# Mutations at the interface of a nanobody and Gemella Mini-ribonuclease 3

The starting design was a 113-residue nanobody (VHH) set against a helical surface of Mini-ribonuclease 3 from Gemella. All structures and binding changes reported here were computed, and none was measured in the lab.

Target sequence, possibly a single domain: MEKAITFKFTEKNFDNPKQMQALTLAYIGDSIYDIISREYIMKHHLGKINDLHHTVSTIVSARAQARFMMYLLEENFLTEEEKKIYNRAKNQKNNSKAKNSSIMEYKLATGLEAVFGYLYLEKNFERLEEMFNHIIKFYEKKQ

Starting binder: DVQLQASGGGSVQAGGSLRLSCVASQNISSFLSIGWYRQVPGSQRERVALIIDDAPLYAGSVEGRFTISRDNAKNSIYLQMNNLKPEDSAVYYCRAIDLNEYWGQGTQVTVSS

Predicted structure:
């Protein structure tokens, strides 16, 4: 079951995700987080496709990701290594337009995605699931 | 620069109630997070109650006894503290986060046995 789906381009392991650039980790993390979120929604919300799109945006939007990252930080839920990944992603050089609240949301969201990308590339699926489940506890209390 | 003005602290006996208020100098709906922390001397500040994305988040020790609320028209948040216990004695701080982190001045809550 660990390799139920195998693609030739996914058969290669990455040597050292810890040292990968933070935005590269966020690049893959965006997709991993999105897939996990959509699967969760499909399992817990039966409805029309438009309802699924709206529901997914409450979990995958930059605003939602930023709020979830703040929750994880307030719960002191991240390991020290995960905090390092988050901080590198959050502090990546952006353009000089970082003067509005949407930039802070972007930085927090990018940090969350980098942590998810890191855990995915490390093949630490147990921790990945644990982190997503913790986020969902907060999300479900809001509902 | 954001100003946070906390009030409502005081002394009460165990089982009593207090209501803390925090008034912000700007629209509180613009903050990513806003709420209350408390600190006992010699310890780190700990979360009491805060609002993230319109959802309240409570410390386990206060859940069911404390209620955080928000009044956007008055740029204010409140902490209704019921059934107070001596272990709730602390300095309570209002905090808000947008691009920066802002702290109000503390207000002392003292609960006597």
């Amino acid at each position: 079951m660990e390799k139920a789906i195998t693609f030739k381009f996914t058969e290669k392991n990455f040597d050292n995700p810890k040292q990968m650039q933070a935005l590269t980790l966020a690049y893959i993390g965006d997709s991993i987080y999105d897939i996990i979120s959509r699967e969760y929604i499909m399992k817990h919300h039966l409805g029309k496709i438009n309802d699924l799109h709206h529901t997914v945006s409450t979990i995958v939007s930059a605003r939602a990701q930023a709020r979830f990252m703040m929750y994880l930080l307030e719960e002191n839920f991240l390991t020290e290594e995960e905090k390092k990944i988050y901080n590198r992603a959050k502090n990546q050089k952006n353009n000089s337009k970082a003067k509005n609240s949407s930039i802070m949301e972007y930085k927090l969201a990018t940090g969350l995605e980098a942590v998810f990308g890191y855990l995915y590339l490390e093949k630490n699926f147990e921790r990945l699931e644990e982190m997503f489940n913790h986020i969902i506890k907060f999300y479900e209390k809001k509902q | 620069d954001v100003q946070l003005q906390a009030s409502g602290g005081g002394s009460v006996q165990a089982g009593g109630s207090l209501r803390l208020s925090c008034v912000a100098s700007q629209n509180i709906s613009s903050f990513l997070s806003i709420g209350w922390y408390r600190q006992v001397p010699g310890s780190q500040r700990e979360r009491v109650a805060l609002i993230i994305d319109d959802a309240p988040l409570y410390a386990g020790s206060v859940e069911g006894r404390f209620t955080i609320s928000r009044d956007n028209a008055k740029n204010s948040i409140y902490l209704q503290m019921n059934n107070l216990k001596p272990e709730d004695s602390a300095v309570y701080y209002c905090r808000a986060i947008d691009l920066n982190e802002y702290w109000g001045q503390g207000t002392q809550v003292t609960v006597s046995s």

Residues were numbered sequentially along each chain, without an antibody numbering scheme. The binder's Leu32 (CDR1) and Ile97 (CDR3) rested on target Met70, while Leu99 (CDR3) lay against target Met104. In CDR2, Ile52 packed against target Arg67, Tyr71 and Phe138, and Asp53 formed salt bridges with target Arg63 and Lys142. The binder's Tyr37, Leu50 and Arg95 converged on target Glu74, and its framework Arg47 paired with target Glu75.

Each candidate was built on and compared with the baseline, the best design up to that point.

## 1. Position 55

With valine in place of Ala55, predicted binding was greatly enhanced. In CDR2, alanine had touched only target Lys142, whereas valine also reached Phe138 and Lys141. Its extra methyl groups probably covered the aromatic ring and the nonpolar stems of the lysines. The binder's Ser33 also gained a hydrogen bond to target Glu74. This candidate became the baseline.

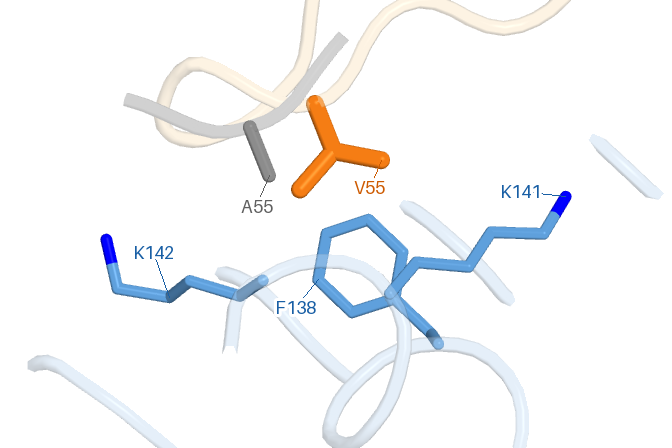
Valine (orange) in place of Ala55 (gray), with target Phe138, Lys141 and Lys142 in blue. Each close-up shows one of several predicted models, with close polar atoms joined by dashes; the discussion ignores those that don't recur across predictions.

## 2. Positions 55 and 97

Introduced together, asparagine in place of Val55 and valine in place of Ile97 produced a large loss in predicted binding. Asn55 stayed on target Phe138 and hydrogen-bonded to its backbone, but left both lysines. Val97 still packed against target Met70. The lost nonpolar contact at 55 was a plausible cause, although the two effects could not be separated.

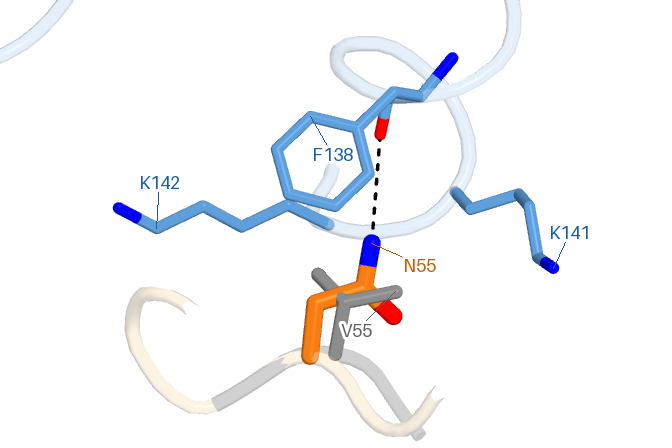
Asparagine in place of Val55, with target Phe138, Lys141 and Lys142.

## 3. Positions 52 and 99

Arginine in place of Ile52, with isoleucine in place of Leu99, made the binder a looser partner in the model. Ile52 had spanned target Arg67, Met70, Tyr71, Glu74 and Phe138. Arginine kept only Glu74, forming a salt bridge but bringing its charge near target Lys142. The pose shifted, and Ile99 added target Tyr86, Lys90 and Leu108 to leucine's contacts with Met104 and Lys107. Neither mutation could be blamed alone.

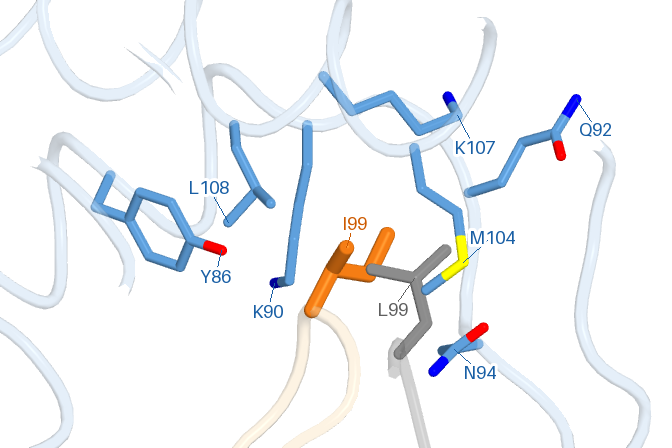
Isoleucine in place of Leu99, with target residues including Tyr86, Lys90, Met104, Lys107 and Leu108.

## 4. Position 52

The candidate with valine in place of Ile52 was predicted to bind about as well as the baseline. Valine gave up target Arg67 and Glu74 but held Met70, Tyr71 and Phe138, suggesting that this hydrophobic cluster was the important part of the contact. Ile52 was retained.

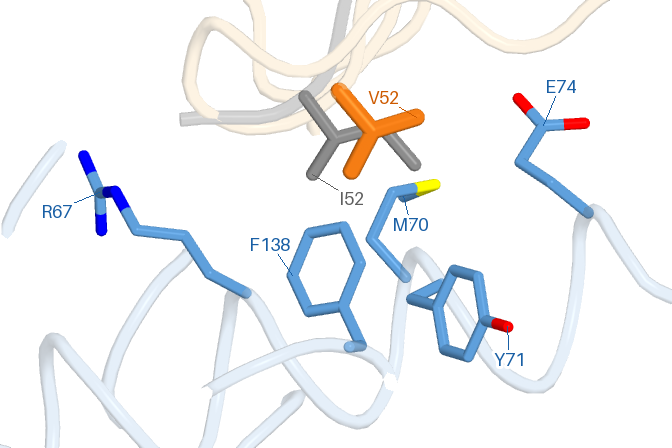
Valine in place of Ile52, with target Arg67, Met70, Tyr71, Glu74 and Phe138.

## 5. Position 57

Compared with the baseline, threonine in place of Leu57 gave much looser predicted binding. This CDR2 leucine had lain against target Tyr71, which threonine hardly reached. The shorter, more polar side chain probably left the ring poorly covered.

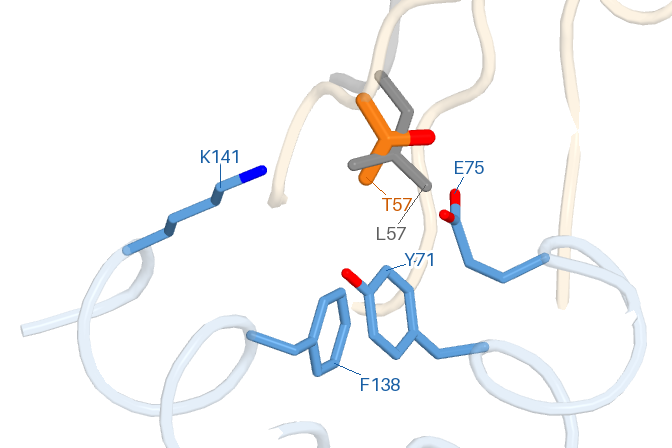
Threonine in place of Leu57, with target Tyr71, Glu75, Phe138 and Lys141.

## 6. Position 33

With isoleucine in place of Ser33, modelled binding was reduced. Serine, in CDR1, had touched target Met70 and hydrogen-bonded to Glu74. Isoleucine packed against both but had no hydroxyl to offer the carboxylate. Its bulk may also have disturbed the binder's Ile52 and Ile97, which lost contact with Glu74 and Met70, respectively.

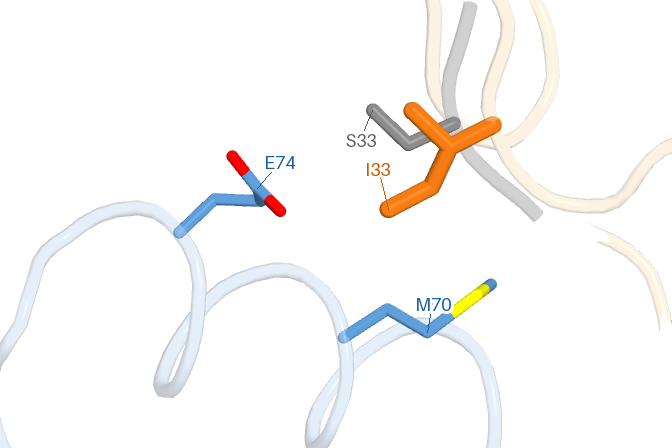
Isoleucine in place of Ser33, with target Met70 and Glu74.

## 7. Position 52

Threonine in place of Ile52 produced a large loss in predicted binding. The complex could not be modelled reliably, so no new contacts could be assigned. Threonine has nearly the shape of the tolerated valine, which suggested that its hydroxyl was ill suited to target Met70, Tyr71 and Phe138.

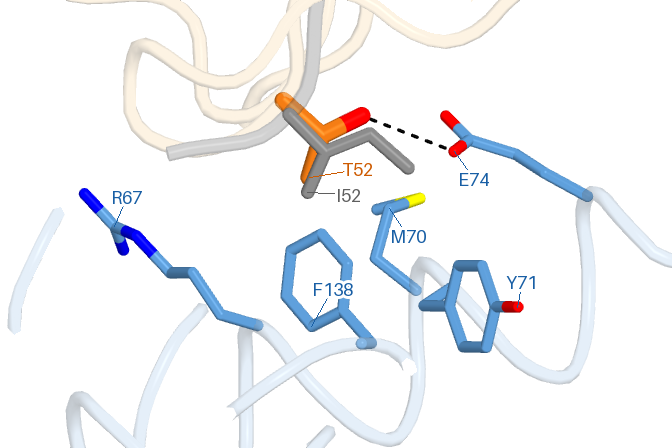
Threonine in place of Ile52, with target Arg67, Met70, Tyr71, Glu74 and Phe138.

## 8. Position 55

A binder with threonine in place of Val55 was expected to be a looser partner for the target. Like asparagine, threonine kept target Phe138 but lost Lys141 and Lys142. Exchanging a methyl for a hydroxyl changed size very little, so valine's advantage probably lay in its nonpolar surface.

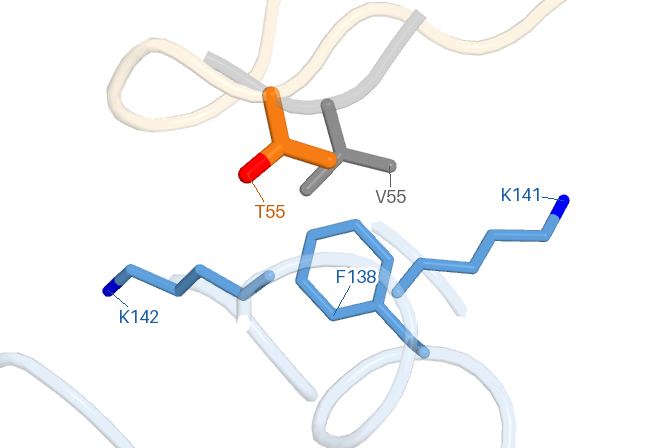
Threonine in place of Val55, with target Phe138, Lys141 and Lys142.

## 9. Position 32

The candidate with tyrosine in place of Leu32 bound less well in the prediction. Tyrosine kept leucine's contacts with target Met70, Met104 and Leu108, added Ala66, Arg67 and Glu105, and hydrogen-bonded to the backbone of target Ser101. The binder's Ile52 lost contact with Arg67, but the contacts offered no clear explanation for the decline.

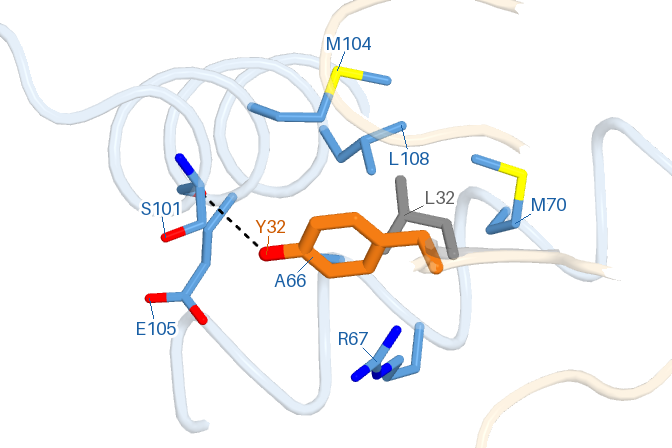
Tyrosine in place of Leu32, with target Ala66, Arg67, Met70, Ser101, Met104, Glu105 and Leu108.

## 10. Position 53

Relative to the baseline, serine in place of Asp53 gave far weaker computed binding. Aspartate had packed against target Arg67 and formed a salt bridge with Lys142. Serine hydrogen-bonded to both, but a neutral hydroxyl was probably a poor substitute for that ion pair in this pose. The bond from binder Ser33 to target Glu74 also disappeared.

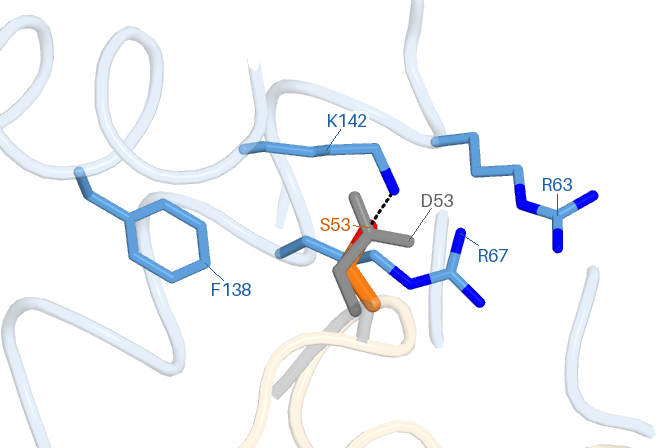
Serine in place of Asp53, with target Arg63, Arg67, Phe138 and Lys142.

## 11. Position 53

With glycine in place of Asp53, predicted binding was reduced. Lacking a side chain, glycine only grazed target Arg67 and lost the salt bridge to Lys142, a likely cause of the decline. The contacts did not explain why it cost less than serine.

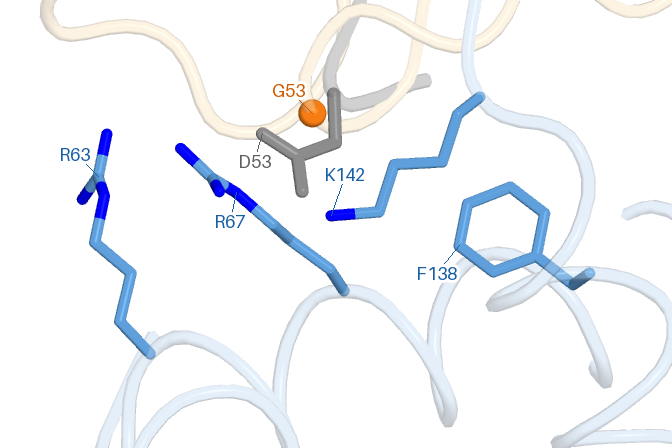
Glycine in place of Asp53, with target Arg63, Arg67, Phe138 and Lys142.

## 12. Position 52

Introduced into the baseline, aspartate in place of Ile52 produced a large loss in modelled binding. The pose shifted, and aspartate formed a salt bridge with target Arg67 while lying close to the like charge of Glu74. As with arginine, the new ion pair apparently could not replace packing against target Met70, Tyr71 and Phe138.

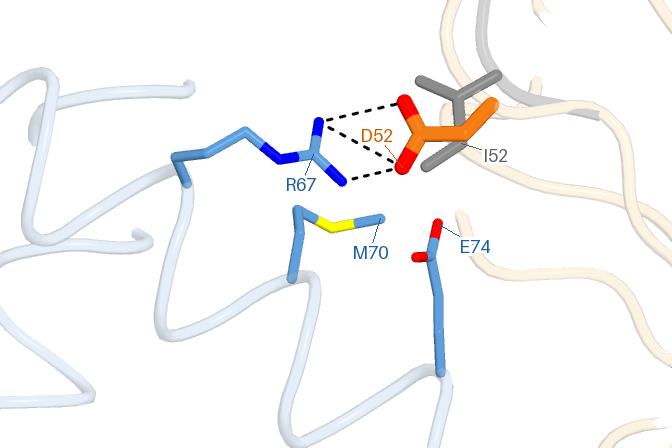
Aspartate in place of Ile52, with the old binder laid onto the new pose and target Arg67, Met70 and Glu74 shown.

## 13. Position 53

Histidine in place of Asp53 left the binder an essentially unchanged partner in the prediction. In a shifted pose, histidine left target Lys142, packed against Arg63, and hydrogen-bonded to Arg67 and Glu105. These contacts may have offset the lost salt bridge, so a negative charge was not the only workable option. Asp53 was retained.

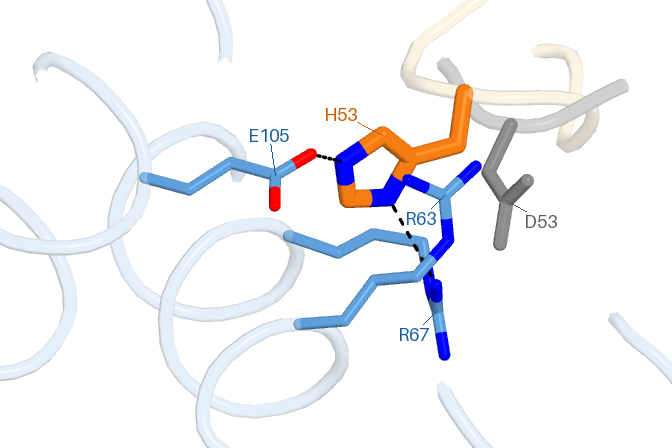
Histidine in place of Asp53, with the old binder laid onto the new pose and target Arg63, Arg67 and Glu105 shown.

## 14. Positions 32 and 52

The candidate with tyrosine in place of Leu32 and threonine in place of Ile52 was predicted to bind far worse. Both original residues had packed against target Met70, and no dependable pose emerged without them. Each mutation had been unfavorable alone, and Thr52 had already been enough to leave the pose uncertain.

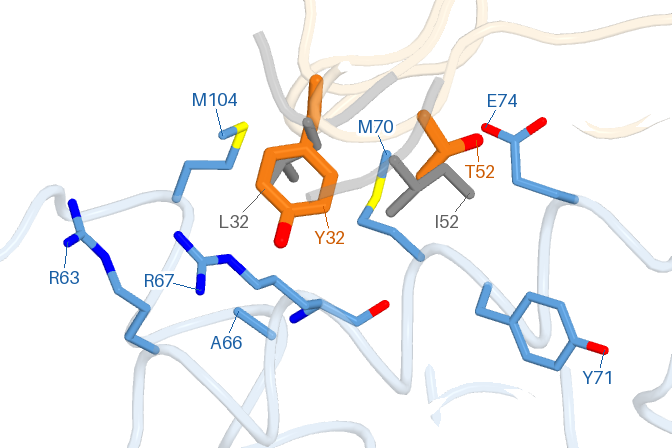
Tyrosine in place of Leu32 and threonine in place of Ile52, with target residues including Arg67, Met70, Tyr71, Glu74 and Met104.

## 15. Position 97

Against the baseline, phenylalanine in place of Ile97 gave looser predicted binding. The ring packed against target Met70, as isoleucine had, but the binder's Ser33 lost both its contact with Met70 and its hydrogen bond to Glu74. The larger side chain may have crowded this part of the interface.

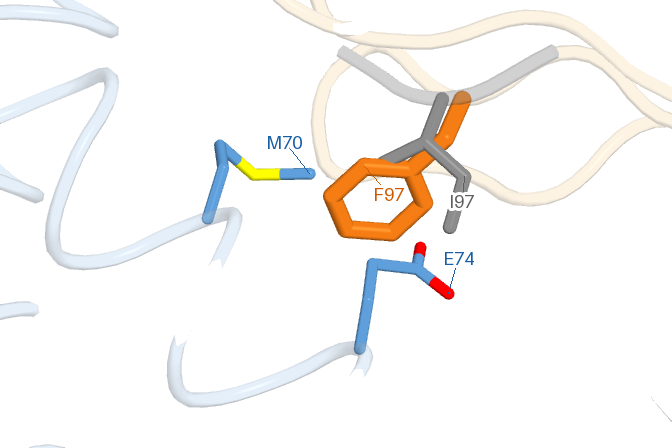
Phenylalanine in place of Ile97, with target Met70 and Glu74.

## 16. Positions 30 and 97

With aspartate in place of Ser30 and alanine in place of Ile97, predicted binding was enhanced. Position 30 only brushed target Met104 before and after, and Ala97 made only glancing contact with target Met70 and Glu74. Elsewhere, binder Leu32 gained target Arg67, Leu99 gained target Leu108, and Arg47 hydrogen-bonded to the backbone of target Glu74. A smaller residue at 97 may have let the surfaces settle together, but neither mutation was tested alone. Both were carried into the new baseline.

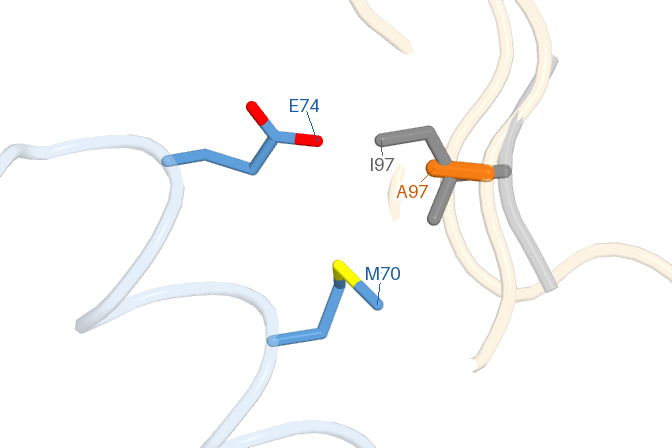
Alanine in place of Ile97, with target Met70 and Glu74.

## 17. Position 95

Leucine in place of Arg95 produced a loss in predicted binding. This CDR3 arginine had formed a salt bridge with target Glu74, which leucine scarcely touched. The binder's Glu101 now lay near Glu74, suggesting that arginine had also buffered repulsion between the two acids. Arg95 was retained.

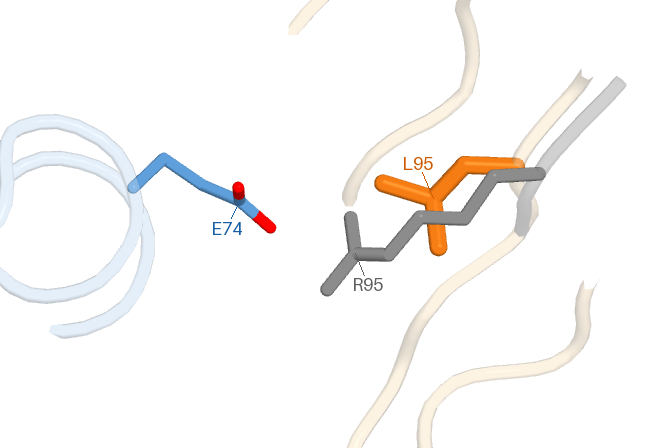
Leucine in place of Arg95, with target Glu74.

## The final design

Candidate 16 was the best overall, with aspartate in place of Ser30, valine in place of Ala55 and alanine in place of Ile97. Its interface was modelled with confidence, and its predicted binding was far stronger than that of the starting design.

Final binder: DVQLQASGGGSVQAGGSLRLSCVASQNISDFLSIGWYRQVPGSQRERVALIIDDVPLYAGSVEGRFTISRDNAKNSIYLQMNNLKPEDSAVYYCRAADLNEYWGQGTQVTVSS

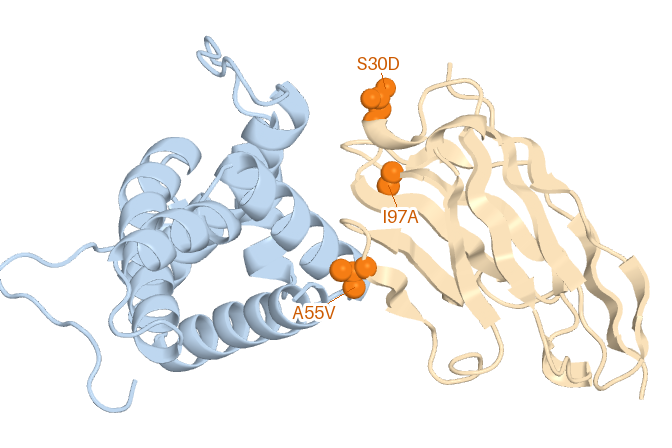
The final complex, with the target in pale blue, the binder in pale orange and the side chains that differ from the start as orange spheres.

## What the predictions favored

The predictions favored aliphatic side chains across CDR2. Binder position 52 needed isoleucine or valine against target Met70, Tyr71 and Phe138. Valine suited position 55, against target Phe138, Lys141 and Lys142, and leucine suited position 57, against target Tyr71. Leucine was also preferred to tyrosine at binder position 32, beside target Met70 and Met104.

Polar partners were favored around this core. Target Glu74 was best served by the binder's Ser33 hydroxyl and Arg95 charge, alongside the unvaried Tyr37 and Arg47. Aspartate at binder position 53 complemented target Arg67 and Lys142, with histidine a comparable option in a shifted pose. Alanine at 97 and aspartate at 30 were supported only as a pair.

The predictions argued against polar or charged residues at binder positions 52, 55 and 57, serine or glycine at 53, aromatic bulk at 32 or 97, and nonpolar replacements for Ser33 or Arg95.